The target is a polymerase/histidinol phosphatase N-terminal domain-containing protein from the FCB group.

Target sequence: MTVPTRLLSFWFSRSRPAPMALALGLAAVTLATACQAPSTEIQIQNPYAGVDWEGSDQYKANLHTHTTRSDGRINPQEVVDHYHRMGYHILAVTDHNEVTYPWTGFSAMEPSNTSLNRMESQPENMPDDFVYEDRDPSSLGMLAIQANEVSAPHHVGSYFSDFNDRADTEGETLRRLEAAGATVVLFHPGRYTDRAPETYTDQWYLDQYRTFHNVVGIEIYNQGDRYPTDRGLWDRLLTELMPERPIWAYSNDDMHSAGHLGRNWNVFPLTELSQDELRAAMEEGRFYWVYAPEGQSGPTPPALRGVRVDGRRGIIDLDVEGGDRIYWISRGDTIQTGATLDLTQLEPVEGYVRAEIWGPGNTITGTQPFGIGSSADSGRR

Starting minibinder sequence: MVVVFKASDDLGEDLYDFFNDRRLNPADFRFFVMNEGGVPEDDFDFDDLDDDDYYLVVRRRDR

In silico complex, binder last:
Amino acid sequence: MTVPTRLLSFWFSRSRPAPMALALGLAAVTLATACQAPSTEIQIQNPYAGVDWEGSDQYKANLHTHTTRSDGRINPQEVVDHYHRMGYHILAVTDHNEVTYPWTGFSAMEPSNTSLNRMESQPENMPDDFVYEDRDPSSLGMLAIQANEVSAPHHVGSYFSDFNDRADTEGETLRRLEAAGATVVLFHPGRYTDRAPETYTDQWYLDQYRTFHNVVGIEIYNQGDRYPTDRGLWDRLLTELMPERPIWAYSNDDMHSAGHLGRNWNVFPLTELSQDELRAAMEEGRFYWVYAPEGQSGPTPPALRGVRVDGRRGIIDLDVEGGDRIYWISRGDTIQTGATLDLTQLEPVEGYVRAEIWGPGNTITGTQPFGIGSSADSGRR
Amino acid sequence: MVVVFKASDDLGEDLYDFFNDRRLNPADFRFFVMNEGGVPEDDFDFDDLDDDDYYLVVRRRDR
Repeated sequence: MTVPTRLLSFWFSRSRPAPMALALGLAAVTLATACQAPSTEIQIQNPYAGVDWEGSDQYKANLHTHTTRSDGRINPQEVVDHYHRMGYHILAVTDHNEVTYPWTGFSAMEPSNTSLNRMESQPENMPDDFVYEDRDPSSLGMLAIQANEVSAPHHVGSYFSDFNDRADTEGETLRRLEAAGATVVLFHPGRYTDRAPETYTDQWYLDQYRTFHNVVGIEIYNQGDRYPTDRGLWDRLLTELMPERPIWAYSNDDMHSAGHLGRNWNVFPLTELSQDELRAAMEEGRFYWVYAPEGQSGPTPPALRGVRVDGRRGIIDLDVEGGDRIYWISRGDTIQTGATLDLTQLEPVEGYVRAEIWGPGNTITGTQPFGIGSSADSGRR
Repeated sequence: MVVVFKASDDLGEDLYDFFNDRRLNPADFRFFVMNEGGVPEDDFDFDDLDDDDYYLVVRRRDR
């Protein structure tokens, strides 16, 4: 398991500590070769290394949505309109065990009869200028992706695949999803860890991520903050798996009714709003997540406008807008605050770091995890 | 068979999971809503199920 990281080196006009060279002089006779040979370079795996921040637009996404095709209360066309009017650019309809395809044929889709398919869409929640037949996502400039919530028993998001089945166990279901070439995210773990903690242990989640490499992420905000323990689980998984096995965090509405709309999203900096760029970003962690407790009527959450990494100096610098309470987290603890992380001023950090950017109204914008390691050999081989 | 669910924001998923996990067909069941101490009624507004003062009663149909 190799983690070759393309480190973006940024020039920082900070002086190097010249005094430490003097302190090394006495010990350096025997250790000079050892200090240089095991000269530990901090290795930072930057999930944003491939992002062209200036050449990209930032696209707002909800990747977990229900409609009347399963247990949602709003028909697919009205769901599209709601997300379009809230400024979302990317939508996945993930009805339970139901793939919506072709995505552009919403006007031809009919509600399916499911466990709650006694509800009808309630158009009184629509804007006054709603036109039912005009809600083709592509005609609205939206990217709609083929998706499913595969529900057996743990629910998972399946993306970019026609897979429309499930087995009786998660392991067999995930194996079939891997064979189908789907991109997979584990949804709302707290639904299971709260209800069956002896089954859905930390080890259970570790086993899934170690076995199935197309399982790229975990939902850490669901329908607002319905399952607040999910972030703690994420940190514990990252503690065991990083830097070798990143797990990307997702924030989704899991919309079933109008009250769930617009509290959660992901932001994808892309040079083109296309399925190929979106899929790559989802799989490589080139995005950030947002939680807005008051939704679209509340304060604007912080935005991440850039990331600069200087692996040689151990520096990660965030360019943020709209937030000034920034917490760097590793192993579940805040290790430093502010827009710049300087790993050389800390006890050695192993595995990963991530940042939370807190804004007005307790809005939160968060990074994906950066892999942190040290290797005397990586730069020379 | 009678199963009772307390109304909540999770109810839709709980019902889906109940049928899906057991491979049961929802068409074989009737749905009733009641508050504490009330008589179950099958003519109800699903918006009532967002209010945790209510219960959903799920009863298998007679054959």

Nothing here has been assayed: all structures and effects on binding are model predictions.

The predicted affinity of the p.Asp21Asn, p.Val39Gly, p.Phe46Pro, p.Leu49Phe mutant comes out about even with that of the starting binder, which remains the working design. Proline at loop position 46 gives up the phenylalanine's packing against target Arg118, apparently at little net cost. Helix residue 21 only grazes the target in either form, and loop residues 39 and 49 make no lasting contact.

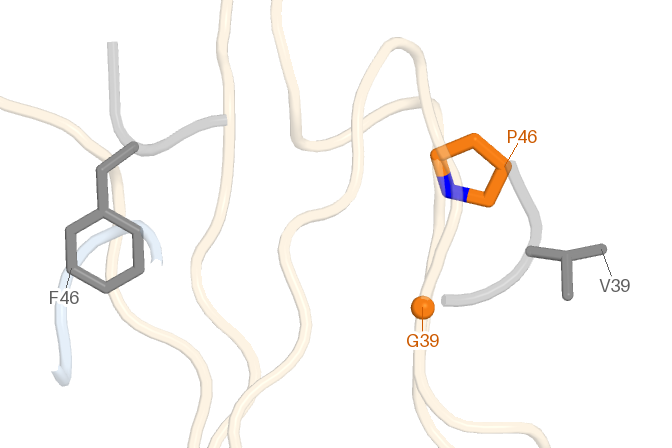
Binder p.Phe46Pro and p.Val39Gly, with the old binder laid onto the new pose, old side chains in gray and new in orange; target residues, blue in close-ups, are too distant to be drawn. The close-ups each come from a single predicted structure, whose polar contacts are dashed; the text goes by what most predictions agree on, which may be fewer bonds.

Modeled next are p.Gly12Val, p.Asn20Tyr, p.Asp47Tyr and p.Arg61Lys, which together appear to enhance binding greatly and give the new working design. In the binder's helix, Val12 packs against target Asp71 and His256, where glycine offered almost no contact. Tyr20 replaces the asparagine's hydrogen bonds with packing against target Asn97, Ser151 and Arg166. In the loop, Tyr47 gives up a salt bridge to target Arg73, but lies against Asp71, Gly72, Arg73 and His256 and hydrogen-bonds to the Asp71 backbone. Lys61 makes no steady contact in this model.

The pose shifts, with binder Asp9 engaging target Arg226 and binder Arg23 losing its salt bridge to target Asp168. More buried surface plausibly explains the gain, although no single mutation can be credited.

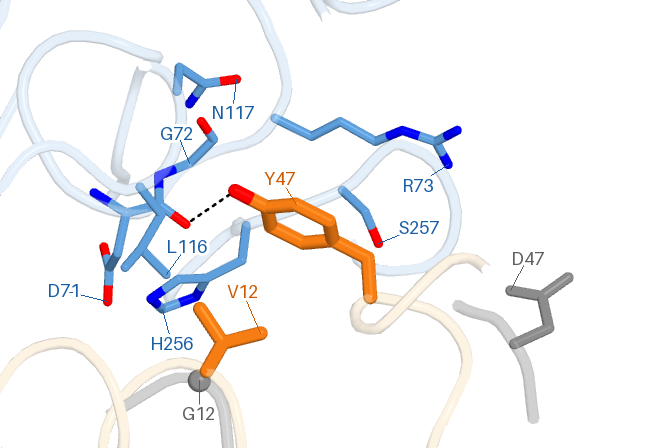
Binder p.Asp47Tyr and p.Gly12Val near target Asp71, Gly72, Arg73 and His256, with the old binder laid onto the new pose.

Combining p.Val12Leu, p.Leu15Phe, p.Tyr20Asn and p.Tyr47Trp is predicted to destabilize the complex severely, and the mutant is dropped. The model cannot place it reliably, so its contacts are unknown. Larger side chains replace Val12, Tyr47 and Leu15, the last of which rests on target Leu116, while position 20 loses its ring. Crowding and lost packing are both possible causes.

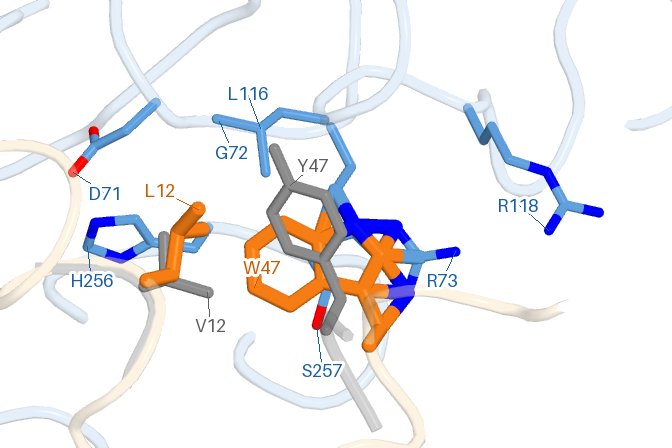
Binder p.Tyr47Trp and p.Val12Leu, shown with target Asp71, Gly72, Arg73, Leu116 and His256.

Set against the working design, the p.Tyr16Phe, p.Tyr20Phe, p.Pro26Gly, p.Arg30Tyr mutant comes out far behind in predicted affinity and has no trustworthy pose. In the working design, helix residue Tyr16 hydrogen-bonds to target Asn97 and the His96 backbone, and phenylalanine lacks the hydroxyl for such bonding. Glycine removes the proline that packs against target Thr114, Leu116 and Met119, and may loosen the loop. Tyr20 also loses its hydroxyl, while strand residue Arg30 had only brushed target Glu120. These effects cannot be separated.

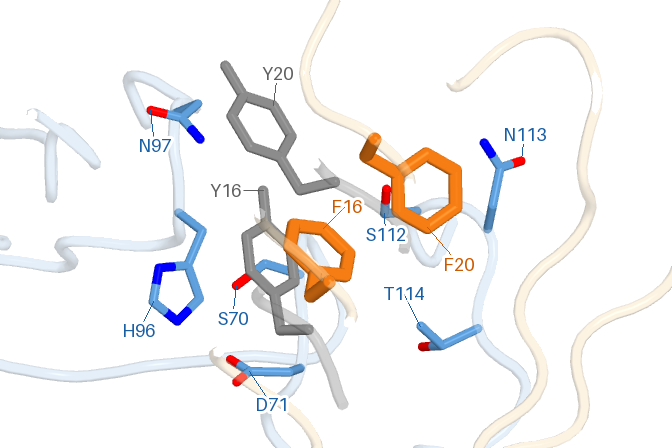
Binder p.Tyr16Phe and p.Tyr20Phe, shown with target Asp71, His96, Asn97 and Thr114.

Modeled alone, p.Phe46Ile appears to enhance binding, and it is carried into the working design. Like the phenylalanine, Ile46 packs against target Leu116 and Met119, but it also reaches Gln122, adding packing and a backbone hydrogen bond. The smaller, branched side chain may let the loop settle closer while still covering this hydrophobic patch.

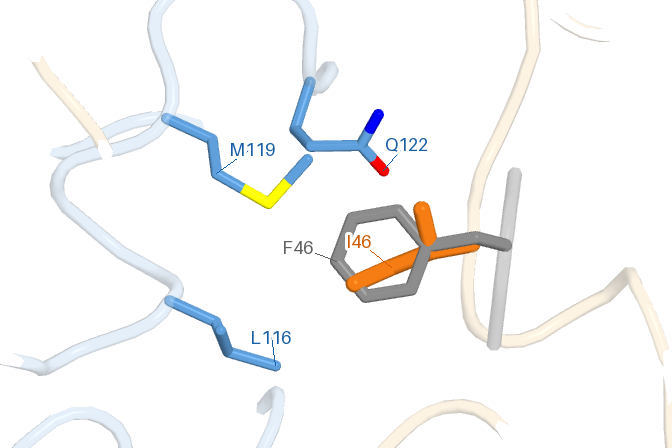
Binder p.Phe46Ile beside target Leu116, Met119 and Gln122.

The predicted outcome of p.Glu13Tyr, p.Ala27Asp, p.Asp42Asn and p.Lys61His is a much less stable complex, and none is retained. Helix residue 13 exchanges its salt bridge with target Arg226 for packing on that residue and a hydrogen bond to Gln223. His61 loses the salt bridge that Lys61 makes with target Glu120 in the current working design. Asp27 gains hydrogen bonds to target Ser115, and residue 42 stays out of contact. The pose shifts, and binder Asp10 separates from target Arg191. The new hydrogen bonds seem a poor exchange for the lost charge pairs.

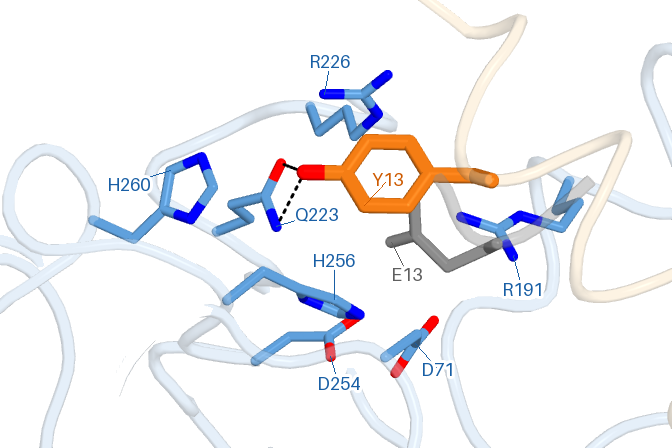
Binder p.Glu13Tyr, from the combined mutant, among target Gln223, Arg226, Asp254 and His256.

The computed affinity of the single p.Glu13Tyr mutant comes out far behind that of the working design, so this mutation alone is enough for a large loss. Tyr13 packs against target Arg226 and His256 and hydrogen-bonds to Gln223, with a backbone hydrogen bond to Arg191. However, the Arg226 salt bridge is gone, the pose moves, and binder Asp10 again loses target Arg191. Although Glu13 lies near the like-charged target Asp254, its pairing with Arg226 seems to outweigh that repulsion; the ring's bulk may also displace the helix.

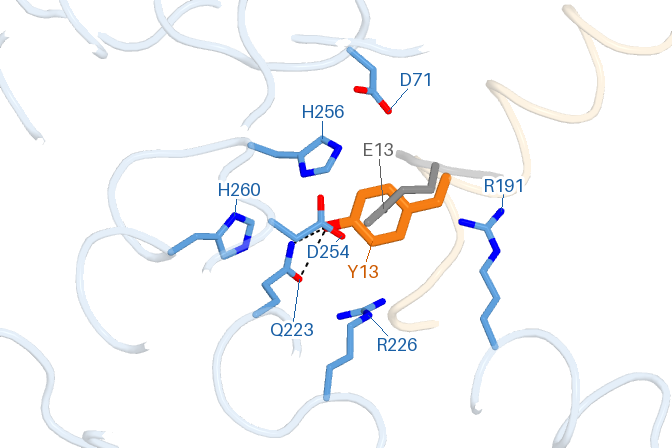
Binder p.Glu13Tyr alone, among target Arg191, Gln223, Arg226 and His256.

In the model, p.Asp10Ala, p.Val12Ala, p.Glu13Leu and p.Asp14Met together appear to impair binding greatly, leaving no dependable pose, and are discarded. The replaced acidic residues had formed the helix's salt bridges: Asp10 with target Arg191, Arg195 and Arg226, Glu13 with Arg226, and Asp14 with Arg191 and Arg195. Nonpolar side chains probably leave this basic patch without its partners, while Ala12 offers less surface to target Asp71 and His256.

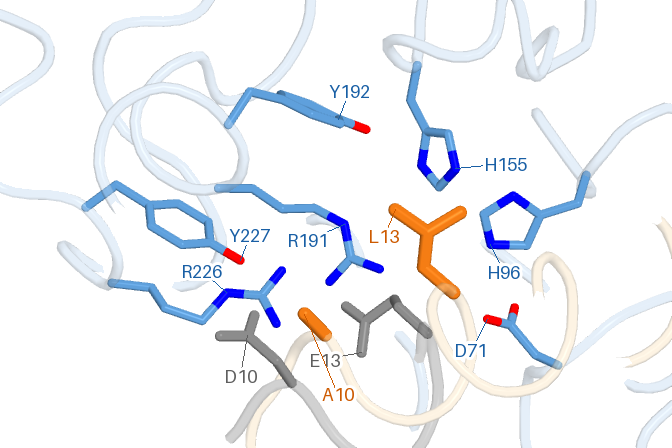
Binder p.Glu13Leu and p.Asp10Ala near target Arg191, Arg226 and Tyr227, with the mutant laid onto the earlier design's pose.

On its own, p.Asp14Phe is predicted to destabilize the complex greatly, so Asp14 stays. The ring packs against target Arg191 and Arg195, the same residues with which the aspartate formed salt bridges. As the pose shifts, binder Glu13 picks up target Arg191, but Asp10 loses its salt bridge to target Arg226 and Tyr16 its hydrogen bond to target Asn97. Aromatic packing on these arginines seems unable to substitute for charge complementarity.

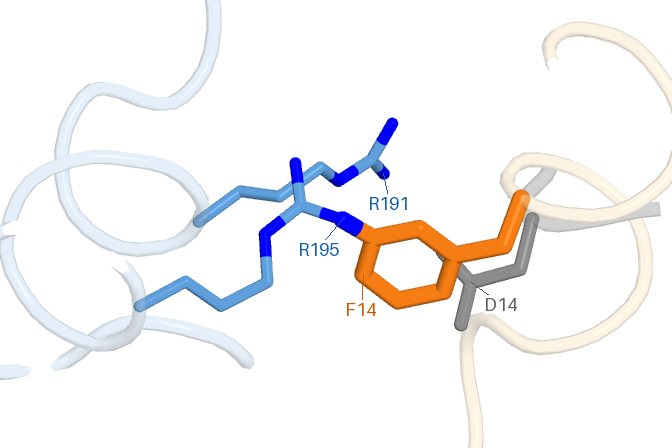
Binder p.Asp14Phe beside target Arg191 and Arg195.

The p.Ser8Gly, p.Val12Pro, p.Tyr20Asn, p.Tyr47Phe mutant comes out far behind the working design in predicted affinity. Pro12 keeps target Asp71 but loses His256, and proline may also strain the helix. Asn20 recovers its hydrogen bonds at the expense of the ring's packing. Phe47 still lies against target Gly72 and Arg73, but the hydrogen bonds to the Asp71 and Gly72 backbone are lost. Residue 8 makes no persistent contact in either form. The pose shifts, and new salt bridges from binder Arg23 to target Asp168 and binder Asp48 to target Arg73 apparently do not compensate.

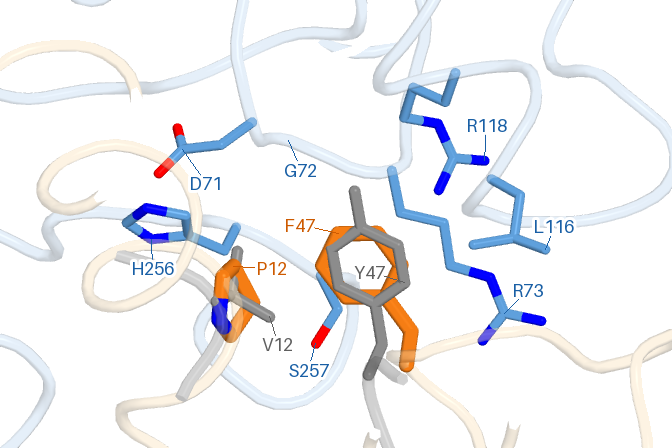
Binder p.Tyr47Phe and p.Val12Pro near target Asp71, Gly72, Arg73 and His256.

When p.Tyr20Asn, p.Glu41Val, p.Tyr47Phe and p.Asp52Pro are modeled together, they appear to impair binding, and the working design is unchanged. Loop residues 41 and 52 stay clear of the target, which points toward the tyrosine replacements without distinguishing between them. Asn20 again trades packing for hydrogen bonds. Phe47 packs on target Asp71, Gly72 and Arg73 without bonding to their backbone, suggesting a role for the hydroxyl. The loss is smaller than in the preceding mutant, possibly because Val12 is intact.

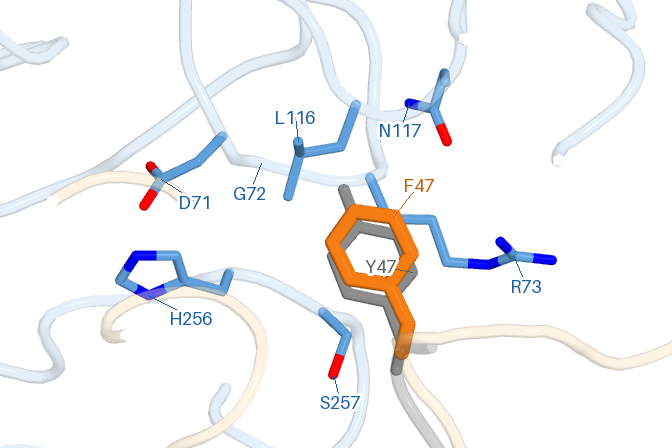
Binder p.Tyr47Phe beside target Asp71, Gly72, Arg73 and Asn117.

The computed outcome of p.Tyr16Ser is a strongly destabilized complex, so Tyr16 is kept. Serine still touches target His96, but loses the packing on Asp71 and Thr114 and the hydrogen bonds to Asn97 and the His96 backbone. The pose shifts, and binder Asp9 and Asp10 lose target Arg226 and Arg191, respectively. A hydroxyl alone seems insufficient: the ring probably both fills the site and carries the hydroxyl to its partners.

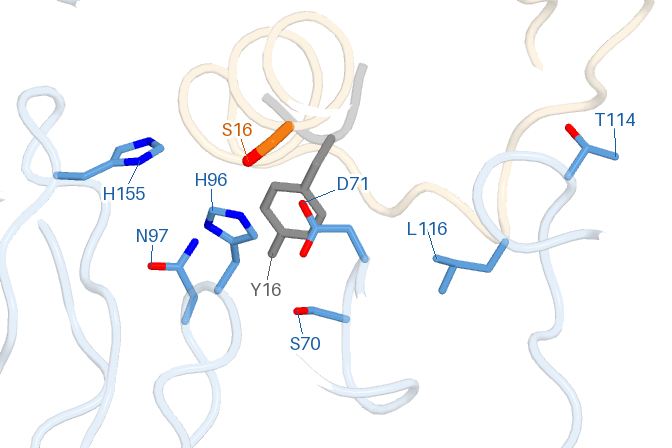
Binder p.Tyr16Ser among target Asp71, His96, Asn97 and Thr114.

The predicted affinity of the p.Asn25Asp mutant comes out about even with that of the working design, and it is not adopted. This loop residue goes from glancing contact with target Asn113 and Arg118 to a salt bridge with Arg118, and binder Ala27 also packs on that arginine. The added contacts do not explain the flat result, although an exposed salt bridge may barely repay its desolvation cost.

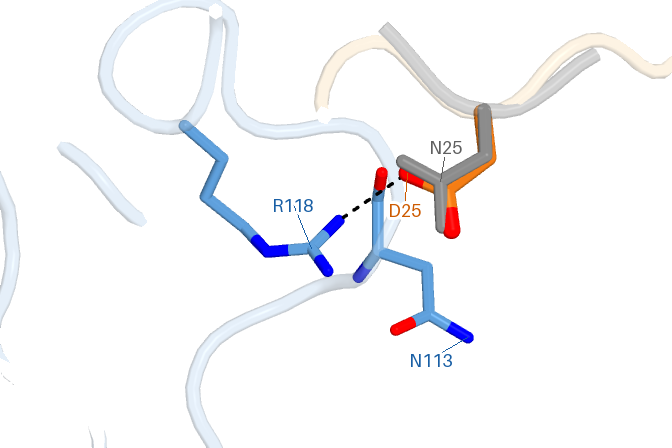
Binder p.Asn25Asp near target Asn113 and Arg118.

The best design overall carries p.Gly12Val, p.Asn20Tyr, p.Phe46Ile, p.Asp47Tyr and p.Arg61Lys. It is predicted to bind far better than the starting binder, and its interface is modeled with confidence.

Final minibinder sequence: MVVVFKASDDLVEDLYDFFYDRRLNPADFRFFVMNEGGVPEDDFDIYDLDDDDYYLVVRRKDR

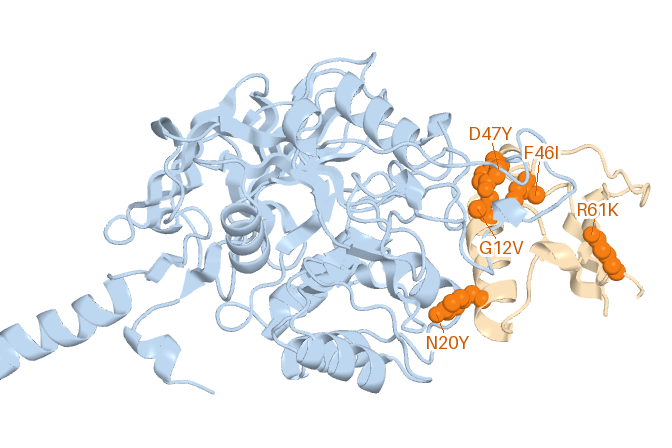
The final complex, with the target in pale blue, the binder in pale orange and side chains that differ from the start as orange spheres.

For this target, the predictions favor an acidic helix face, with binder Asp10, Glu13, Asp14 and Asp17 meeting the basic patch of target Arg191, Arg195 and Arg226. Beside it they favor Tyr16, which both packs and hydrogen-bonds at target His96 and Asn97. In the loop, the branched, hydrophobic Ile46 is preferred to phenylalanine against target Leu116, Met119 and Gln122. With support only from combined mutations, they also favor a compact Val12 against target Asp71 and His256, Tyr20 against Asn97, Ser151 and Arg166, and Tyr47 along Asp71 to Arg73, where it can bond to the backbone.

The predictions argue against replacing Glu13 or Asp14 with aromatic rings, stripping the helix of its acids, or shortening Tyr16. Less certainly, they disfavor enlarging residues 12, 15 and 47 together or removing the hydroxyls of Tyr16 and Tyr47. An extra salt bridge from binder position 25 to target Arg118 offers no evident predicted benefit.